# Swapping side chains on a nanobody against a Flavobacteriaceae ATPase

The target is an ATPase from Flavobacteriaceae, or possibly one domain of it.

Target sequence: MKRRHPLIIKEGKDTYRLGEFRGGLLLYDFEGILNYLEARGKMLFGSKFRIYPKNHTTLYKLSVYLIRDTRSCKRLGIDPDKGILLSGPKGCGKSCLIKLIRHLIPGQRFYELIPCHNIVFGFNCIGDHITRQYEDDRLYCFDNLGSEPMGNYAGDNRDVMGDILLIRNRLFRTHKVKCFATTRLTARDLEARYGHKVYKGMRELFNLITFNKGNRKKP

The binder is a 123-residue nanobody, numbered sequentially along its chain rather than by an antibody scheme.

Starting sequence: QVQLVETGGGLVQAGGSLRLSCAASGSTSGIIYMGWFRQAPGKEREFVATINVSAGITYYADSVKGRFTISRDNGKNMVYLQMHSLKPEDTAIYYCAAVVADPEDPYSYTKYWGQGTQVTVSS

Structure prediction before any mutation:
Amino acid sequence: MKRRHPLIIKEGKDTYRLGEFRGGLLLYDFEGILNYLEARGKMLFGSKFRIYPKNHTTLYKLSVYLIRDTRSCKRLGIDPDKGILLSGPKGCGKSCLIKLIRHLIPGQRFYELIPCHNIVFGFNCIGDHITRQYEDDRLYCFDNLGSEPMGNYAGDNRDVMGDILLIRNRLFRTHKVKCFATTRLTARDLEARYGHKVYKGMRELFNLITFNKGNRKKP
Amino acid sequence: QVQLVETGGGLVQAGGSLRLSCAASGSTSGIIYMGWFRQAPGKEREFVATINVSAGITYYADSVKGRFTISRDNGKNMVYLQMHSLKPEDTAIYYCAAVVADPEDPYSYTKYWGQGTQVTVSS
Repeated sequence: MKRRHPLIIKEGKDTYRLGEFRGGLLLYDFEGILNYLEARGKMLFGSKFRIYPKNHTTLYKLSVYLIRDTRSCKRLGIDPDKGILLSGPKGCGKSCLIKLIRHLIPGQRFYELIPCHNIVFGFNCIGDHITRQYEDDRLYCFDNLGSEPMGNYAGDNRDVMGDILLIRNRLFRTHKVKCFATTRLTARDLEARYGHKVYKGMRELFNLITFNKGNRKKP
Repeated sequence: QVQLVETGGGLVQAGGSLRLSCAASGSTSGIIYMGWFRQAPGKEREFVATINVSAGITYYADSVKGRFTISRDNGKNMVYLQMHSLKPEDTAIYYCAAVVADPEDPYSYTKYWGQGTQVTVSS
């Protein structure tokens, strides 16, 4: 009977090592993690999916965060108790990456990925029934934050995601409920889009991690 | 174009249960929400429940929370409203609704409505 190693993942005939067990400790291997993520990404997003070397630093930060390597987090300026705001240009694979990295945490799919546009469309249809949903203790990842339009319900013009970010910041301060997001905007653009009060709350809520665009057409 | 067809309405005694169904057909790949609204005689149409199709998140009006459950059939464009502990105040025409992303403008959406199904709760 073949025994499973906790750091070994088998998918079909392929075997991936994520690290080793040494002296009673699980020691993760970043190159092994990259190999697994690329293989998984090809399975989920197509055979042309690649993890480009210029994004290895960003992926290292995310890996260290997810496994809760507190020494490395401290060295990198990452607070493991805050959420992640993944910033990068359009087409860089941010949404794919945020879906993919959940597989590093065994047995957990702990956040729901929701396009910000869809939240605003819901607000336009049922008003504050939408915004009140985000007062709960579920984990959300708001996709493409900052790209959404203003909401309008019964003549009430609203910065819907701005309001939700204030709600999530309050939940984080009072109950430590994390929140995640992706954005095409820089920190400066986010402050211009949402204003100082909301942006200050975002700095409390998120670790900002920048993802460089992967060019799928470059060999 | 999306077409919505409701079924399952009828007459039920107070305290009873009903299950409404809504089937979506046509250009359904852009549906982002499906749900239910209702309209009693002499009143404005009001929100009852909706589900975010991709994330499975559900939303309820306060008046039905805990008594009604919205759900979606996997692999089909079907939405259900399970109604329990029905009250005479729940008497209304129940309309299925869908919010559909515009295929030519991804920042725009269209709302579609069904014809409605009557729910009558007697004392």

The site is mostly helical, running from target H117 to Y134, with strand residues E112, I114 and Y140 and loop residues R138, S147 and P149 also contributing. Every structure and outcome here is computed, and none has been tested experimentally. Each trial starts from the best design so far and is compared with it.

## Trial 1: K111R

Is predicted binding lower or higher after K111R?

Prediction: Much lower. Binder K111, in CDR3, rests against target C125, but the arginine variant has no reliable modelled pose. The charge is unchanged, so arginine's broader tip may be the problem. Lysine stays.

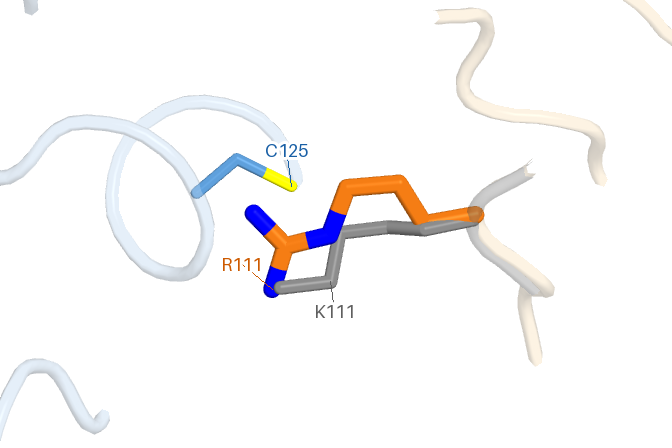
K111R beside target C125, with the old side chain gray, the new one orange and target residues blue. The close-ups each come from a single predicted structure, whose polar contacts are dashed; the text follows the consensus of the predictions, so the two can differ.

## Trial 2: Y59R

Is Y59R predicted to gain affinity?

Prediction: No, it reduces affinity sharply. Binder Y59, in CDR2, lies against target I126, I130 and Q133. With arginine, the binder cannot be placed confidently, perhaps because a charge suits this largely hydrophobic patch poorly. The swap is dropped.

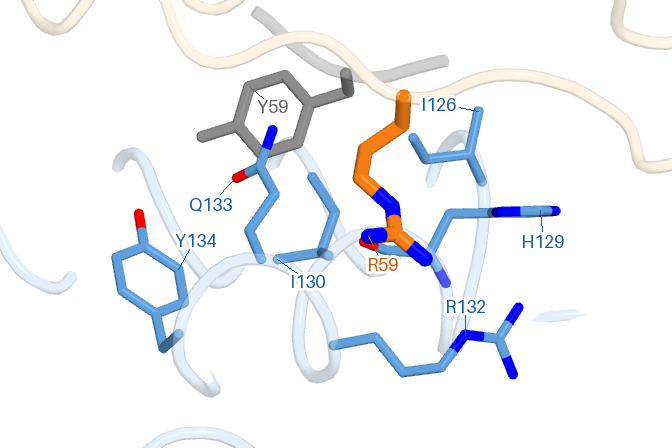
Y59R with target I126, H129, I130, R132, Q133 and Y134.

## Trial 3: N52H, I57L and Y109R

Is the N52H, I57L, Y109R variant expected to retain less affinity than the best design so far?

Prediction: Yes, far less. In CDR2, binder N52 grazes target I114, while I57 packs against target Q133 and Y140. In CDR3, Y109 covers target F121 and N124. The variant has no dependable pose, and no single swap can be blamed. All are discarded.

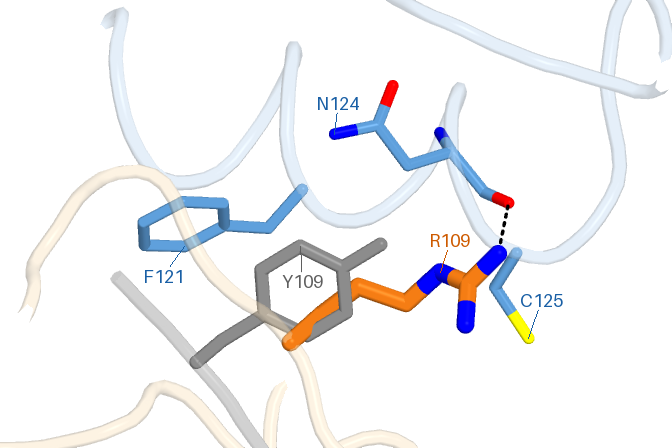
Y109R with target F121, N124 and C125.

## Trial 4: P106I

With P106I, does the modelled binder become less sticky toward the target?

Prediction: No, it becomes stickier. Binder P106, in CDR3, only brushes target F121; isoleucine brushes H117 too. Neighboring binder Y107 gains a hydrogen bond to target R184. Removing proline's backbone constraint may let the loop settle better. P106I is carried forward.

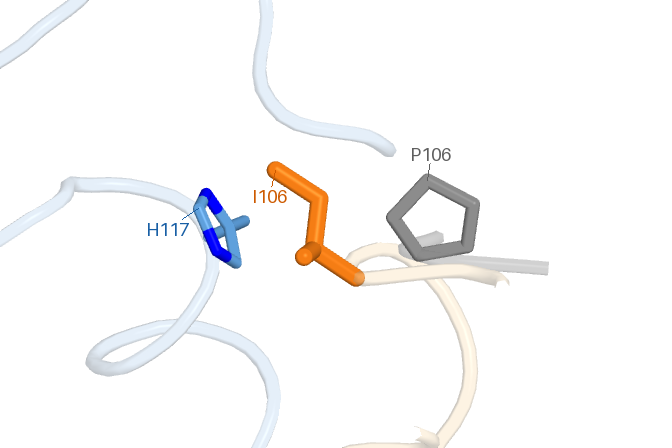
P106I beside target H117.

## Trial 5: Y59I

Is Y59I likely to strengthen binding?

Prediction: Yes, likely. Binder Y59 now hydrogen-bonds to target Y134 as well as touching I126, I130 and Q133. Isoleucine gives up Y134 and I130, keeps I126 and Q133, and adds H129. Binder Y107 also loses its packing against target H117 and its bond to R184. A compact hydrophobic side chain may fit this helix well enough to outweigh those losses. Y59I is kept.

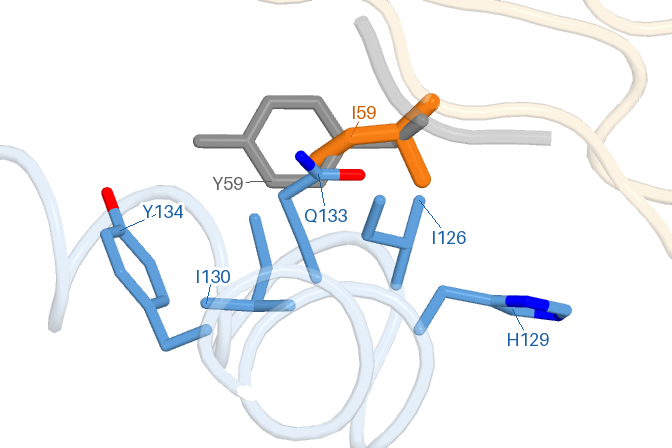
Y59I with target I126, H129, I130, Q133 and Y134.

## Trial 6: I59L, V99L and Y109H

Is computed binding lower or higher after I59L, V99L and Y109H?

Prediction: Much lower. Leucine at binder 59 trades target I126 and H129 for I130, keeping Q133. In CDR3, V99 goes from grazing target C125 to packing against C125 and F121 as leucine. Histidine at 109 keeps target F121 but loses N124. The lost contacts may matter, but the swaps cannot be separated, and none is kept.

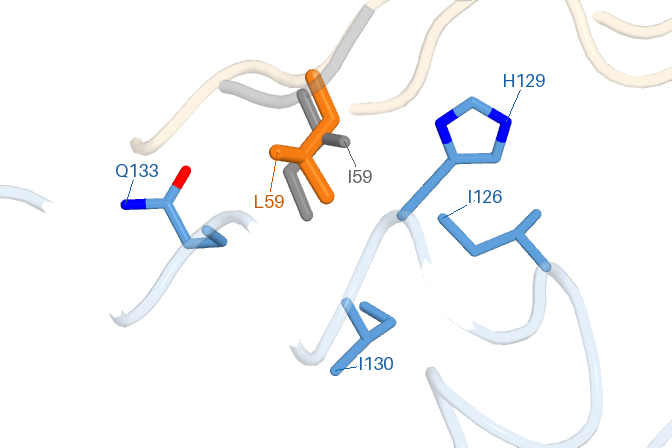
I59L with target I126, H129, I130 and Q133.

## Trial 7: A55V

Is A55V a gain-of-affinity swap in the model?

Prediction: No, affinity is about the same. Binder A55, in CDR2, lightly touches target E112, whereas valine packs against I114. The hydrophobic pairing looks sensible but brings no clear benefit, so alanine stays.

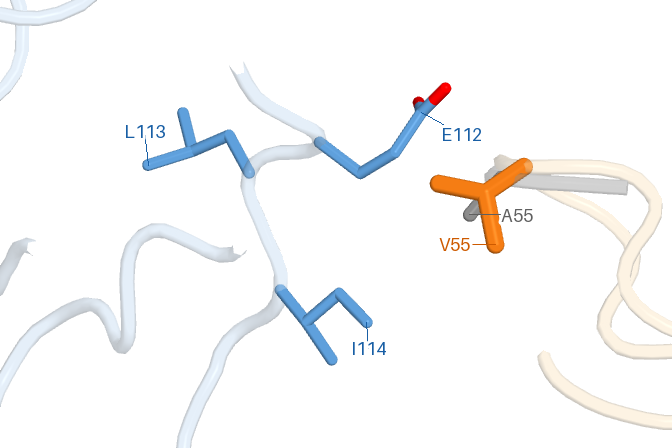
A55V with target E112, L113 and I114.

## Trial 8: S108K

Is the S108K variant predicted to retain less affinity?

Prediction: No, it retains about the same. Serine and lysine at this CDR3 position both just skim target F121, suggesting a peripheral role. Binder Y109 gains a hydrogen bond to target N124, to no evident advantage. The swap is not adopted here.

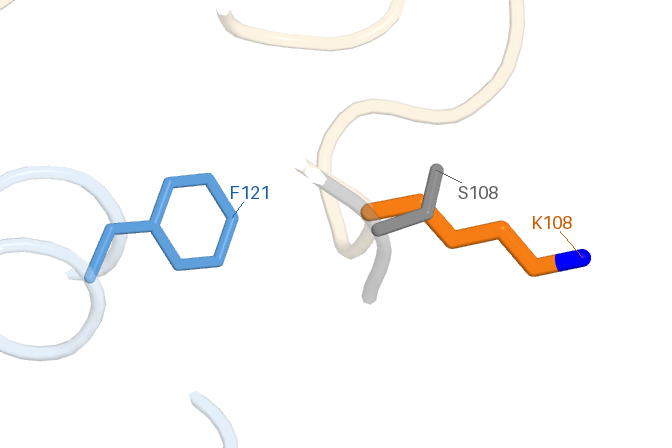
S108K beside target F121.

## Trial 9: Y109F

Is Y109F expected to make the binder less sticky?

Prediction: Yes, less sticky. Phenylalanine keeps binder Y109's contacts with target F121 and N124 and adds C125, so the contacts do not explain the decline. The missing hydroxyl may matter beside polar N124. Tyrosine stays.

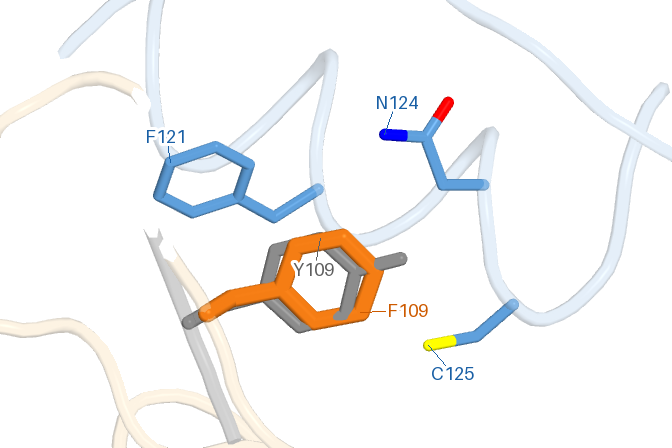
Y109F with target F121, N124 and C125.

## Trial 10: I57E

Is I57E likely to strengthen binding?

Prediction: No, it probably weakens it greatly. Binder I57 packs against target Q133, R138 and Y140. Glutamate forms a salt bridge with R138, but loses that packing and sits near the negative charge of target E112. Those costs plausibly outweigh the salt bridge, and the swap is dropped.

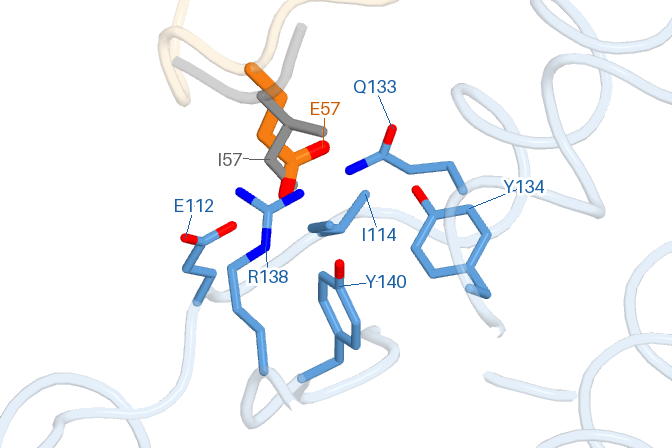
I57E with target E112, I114, Q133, Y134, R138 and Y140.

## Trial 11: N52L, Y107N and S108K

Is predicted binding lower or higher after N52L, Y107N and S108K?

Prediction: Higher. Leucine at binder 52 turns a glancing touch on target I114 into hydrophobic packing. At 107, tyrosine's contact with target P149 gives way to an asparagine hydrogen bond with H117. Position 108 still only skims target F121. S108K alone was neutral, which points toward the other swaps without isolating either. All three are carried forward.

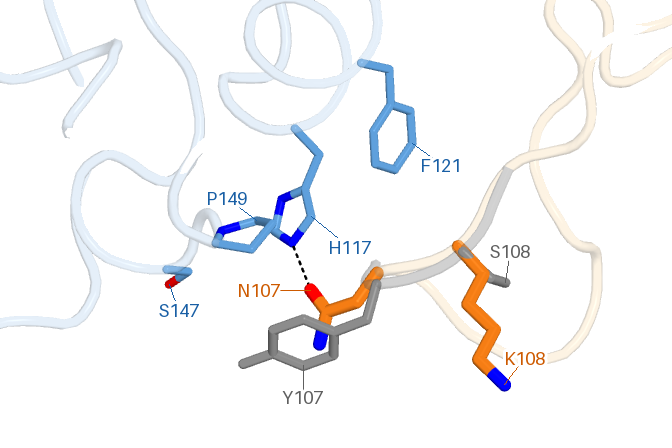
Y107N and S108K with target H117, F121, S147 and P149.

## Trial 12: K108I

Is K108I predicted to gain affinity?

Prediction: No, affinity is essentially unchanged. Like lysine, isoleucine at binder 108 makes only slight contact with target F121, which may be why its chemistry matters so little. Lysine stays.

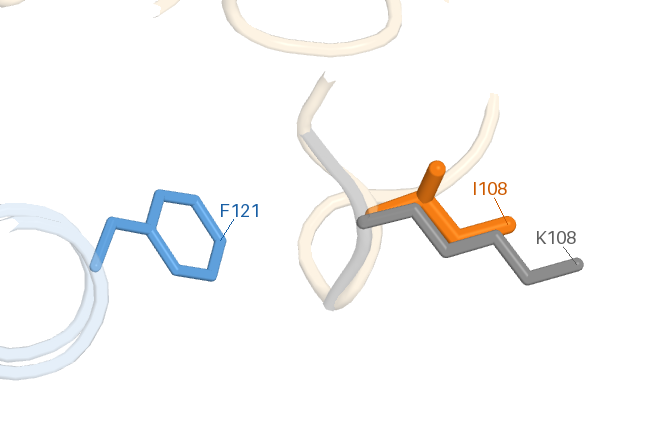
K108I beside target F121.

## Trial 13: Y109T

Is the Y109T variant expected to retain less affinity?

Prediction: No, it retains about the same. Threonine keeps target F121 but loses N124. Elsewhere, binder I57 picks up target I114 and binder N107 picks up target P149, perhaps compensating. Threonine also has the hydroxyl that phenylalanine lacks, though the surrounding design has changed since that trial. Tyrosine stays.

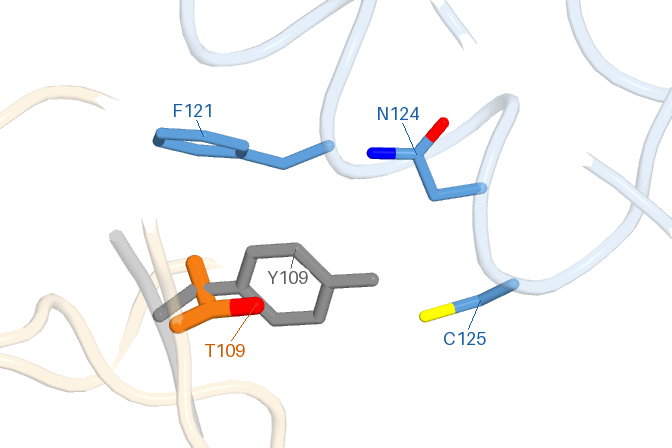
Y109T with target F121, N124 and C125.

## Trial 14: I32L

With I32L, does the modelled binder become less sticky?

Prediction: No, it is about equally sticky. Either isomer at this CDR1 position packs against target N118 and F121, so the exact branching seems unimportant. Isoleucine stays.

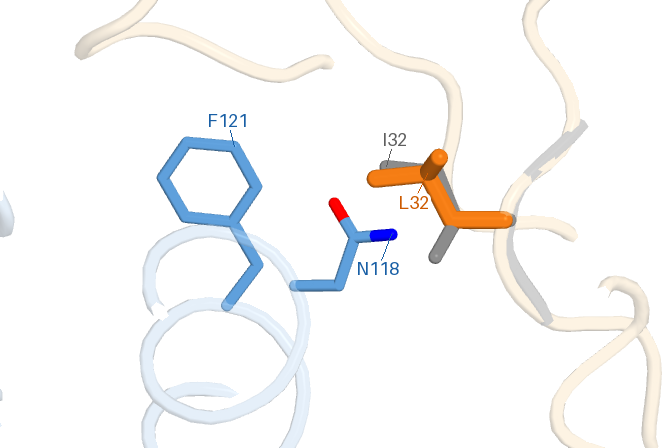
I32L with target N118 and F121.

## The best design

The best design comes from trial 11 and carries N52L, Y59I, P106I, Y107N and S108K. It is predicted to bind far better than the start, with a confidently modelled interface.

Final sequence: QVQLVETGGGLVQAGGSLRLSCAASGSTSGIIYMGWFRQAPGKEREFVATILVSAGITIYADSVKGRFTISRDNGKNMVYLQMHSLKPEDTAIYYCAAVVADPEDINKYTKYWGQGTQVTVSS

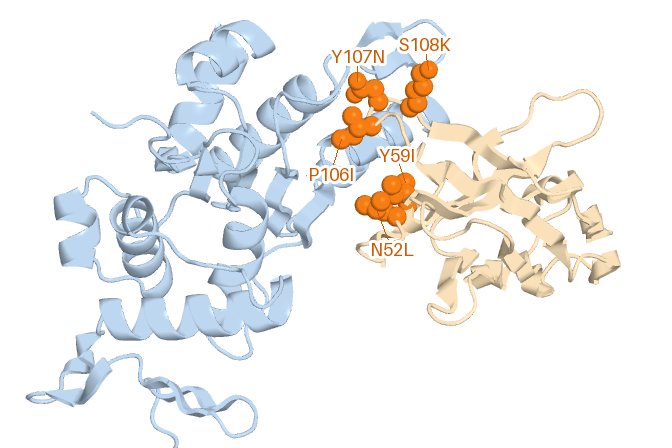
The final complex, with the target pale blue, the binder pale orange and side chains that differ from the start as orange spheres.

## What this target wants

The predictions favor hydrophobic cover for the helical site. Binder I59 meets target I126, H129 and Q133, while I57 meets Q133 and Y140. Framework F37 and F47 also lie against target I126, and D62 forms a salt bridge with target R132. Binder Y33 hydrogen-bonds to the backbone of target N118. These framework residues and Y33 were never varied.

Around target H117, the predictions favor isoleucine over proline at binder 106. They also favor a hydrogen-bonding asparagine at 107 together with leucine at 52 against target I114. Lysine suits 111, beside target C125, and tyrosine or threonine suits 109, against target F121. Binder positions 32, 55 and 108 tolerate the swaps tried.

The predictions argue against arginine at binder 59 or 111, glutamate at 57 and phenylalanine at 109. An added contact or salt bridge does not by itself mean better predicted binding.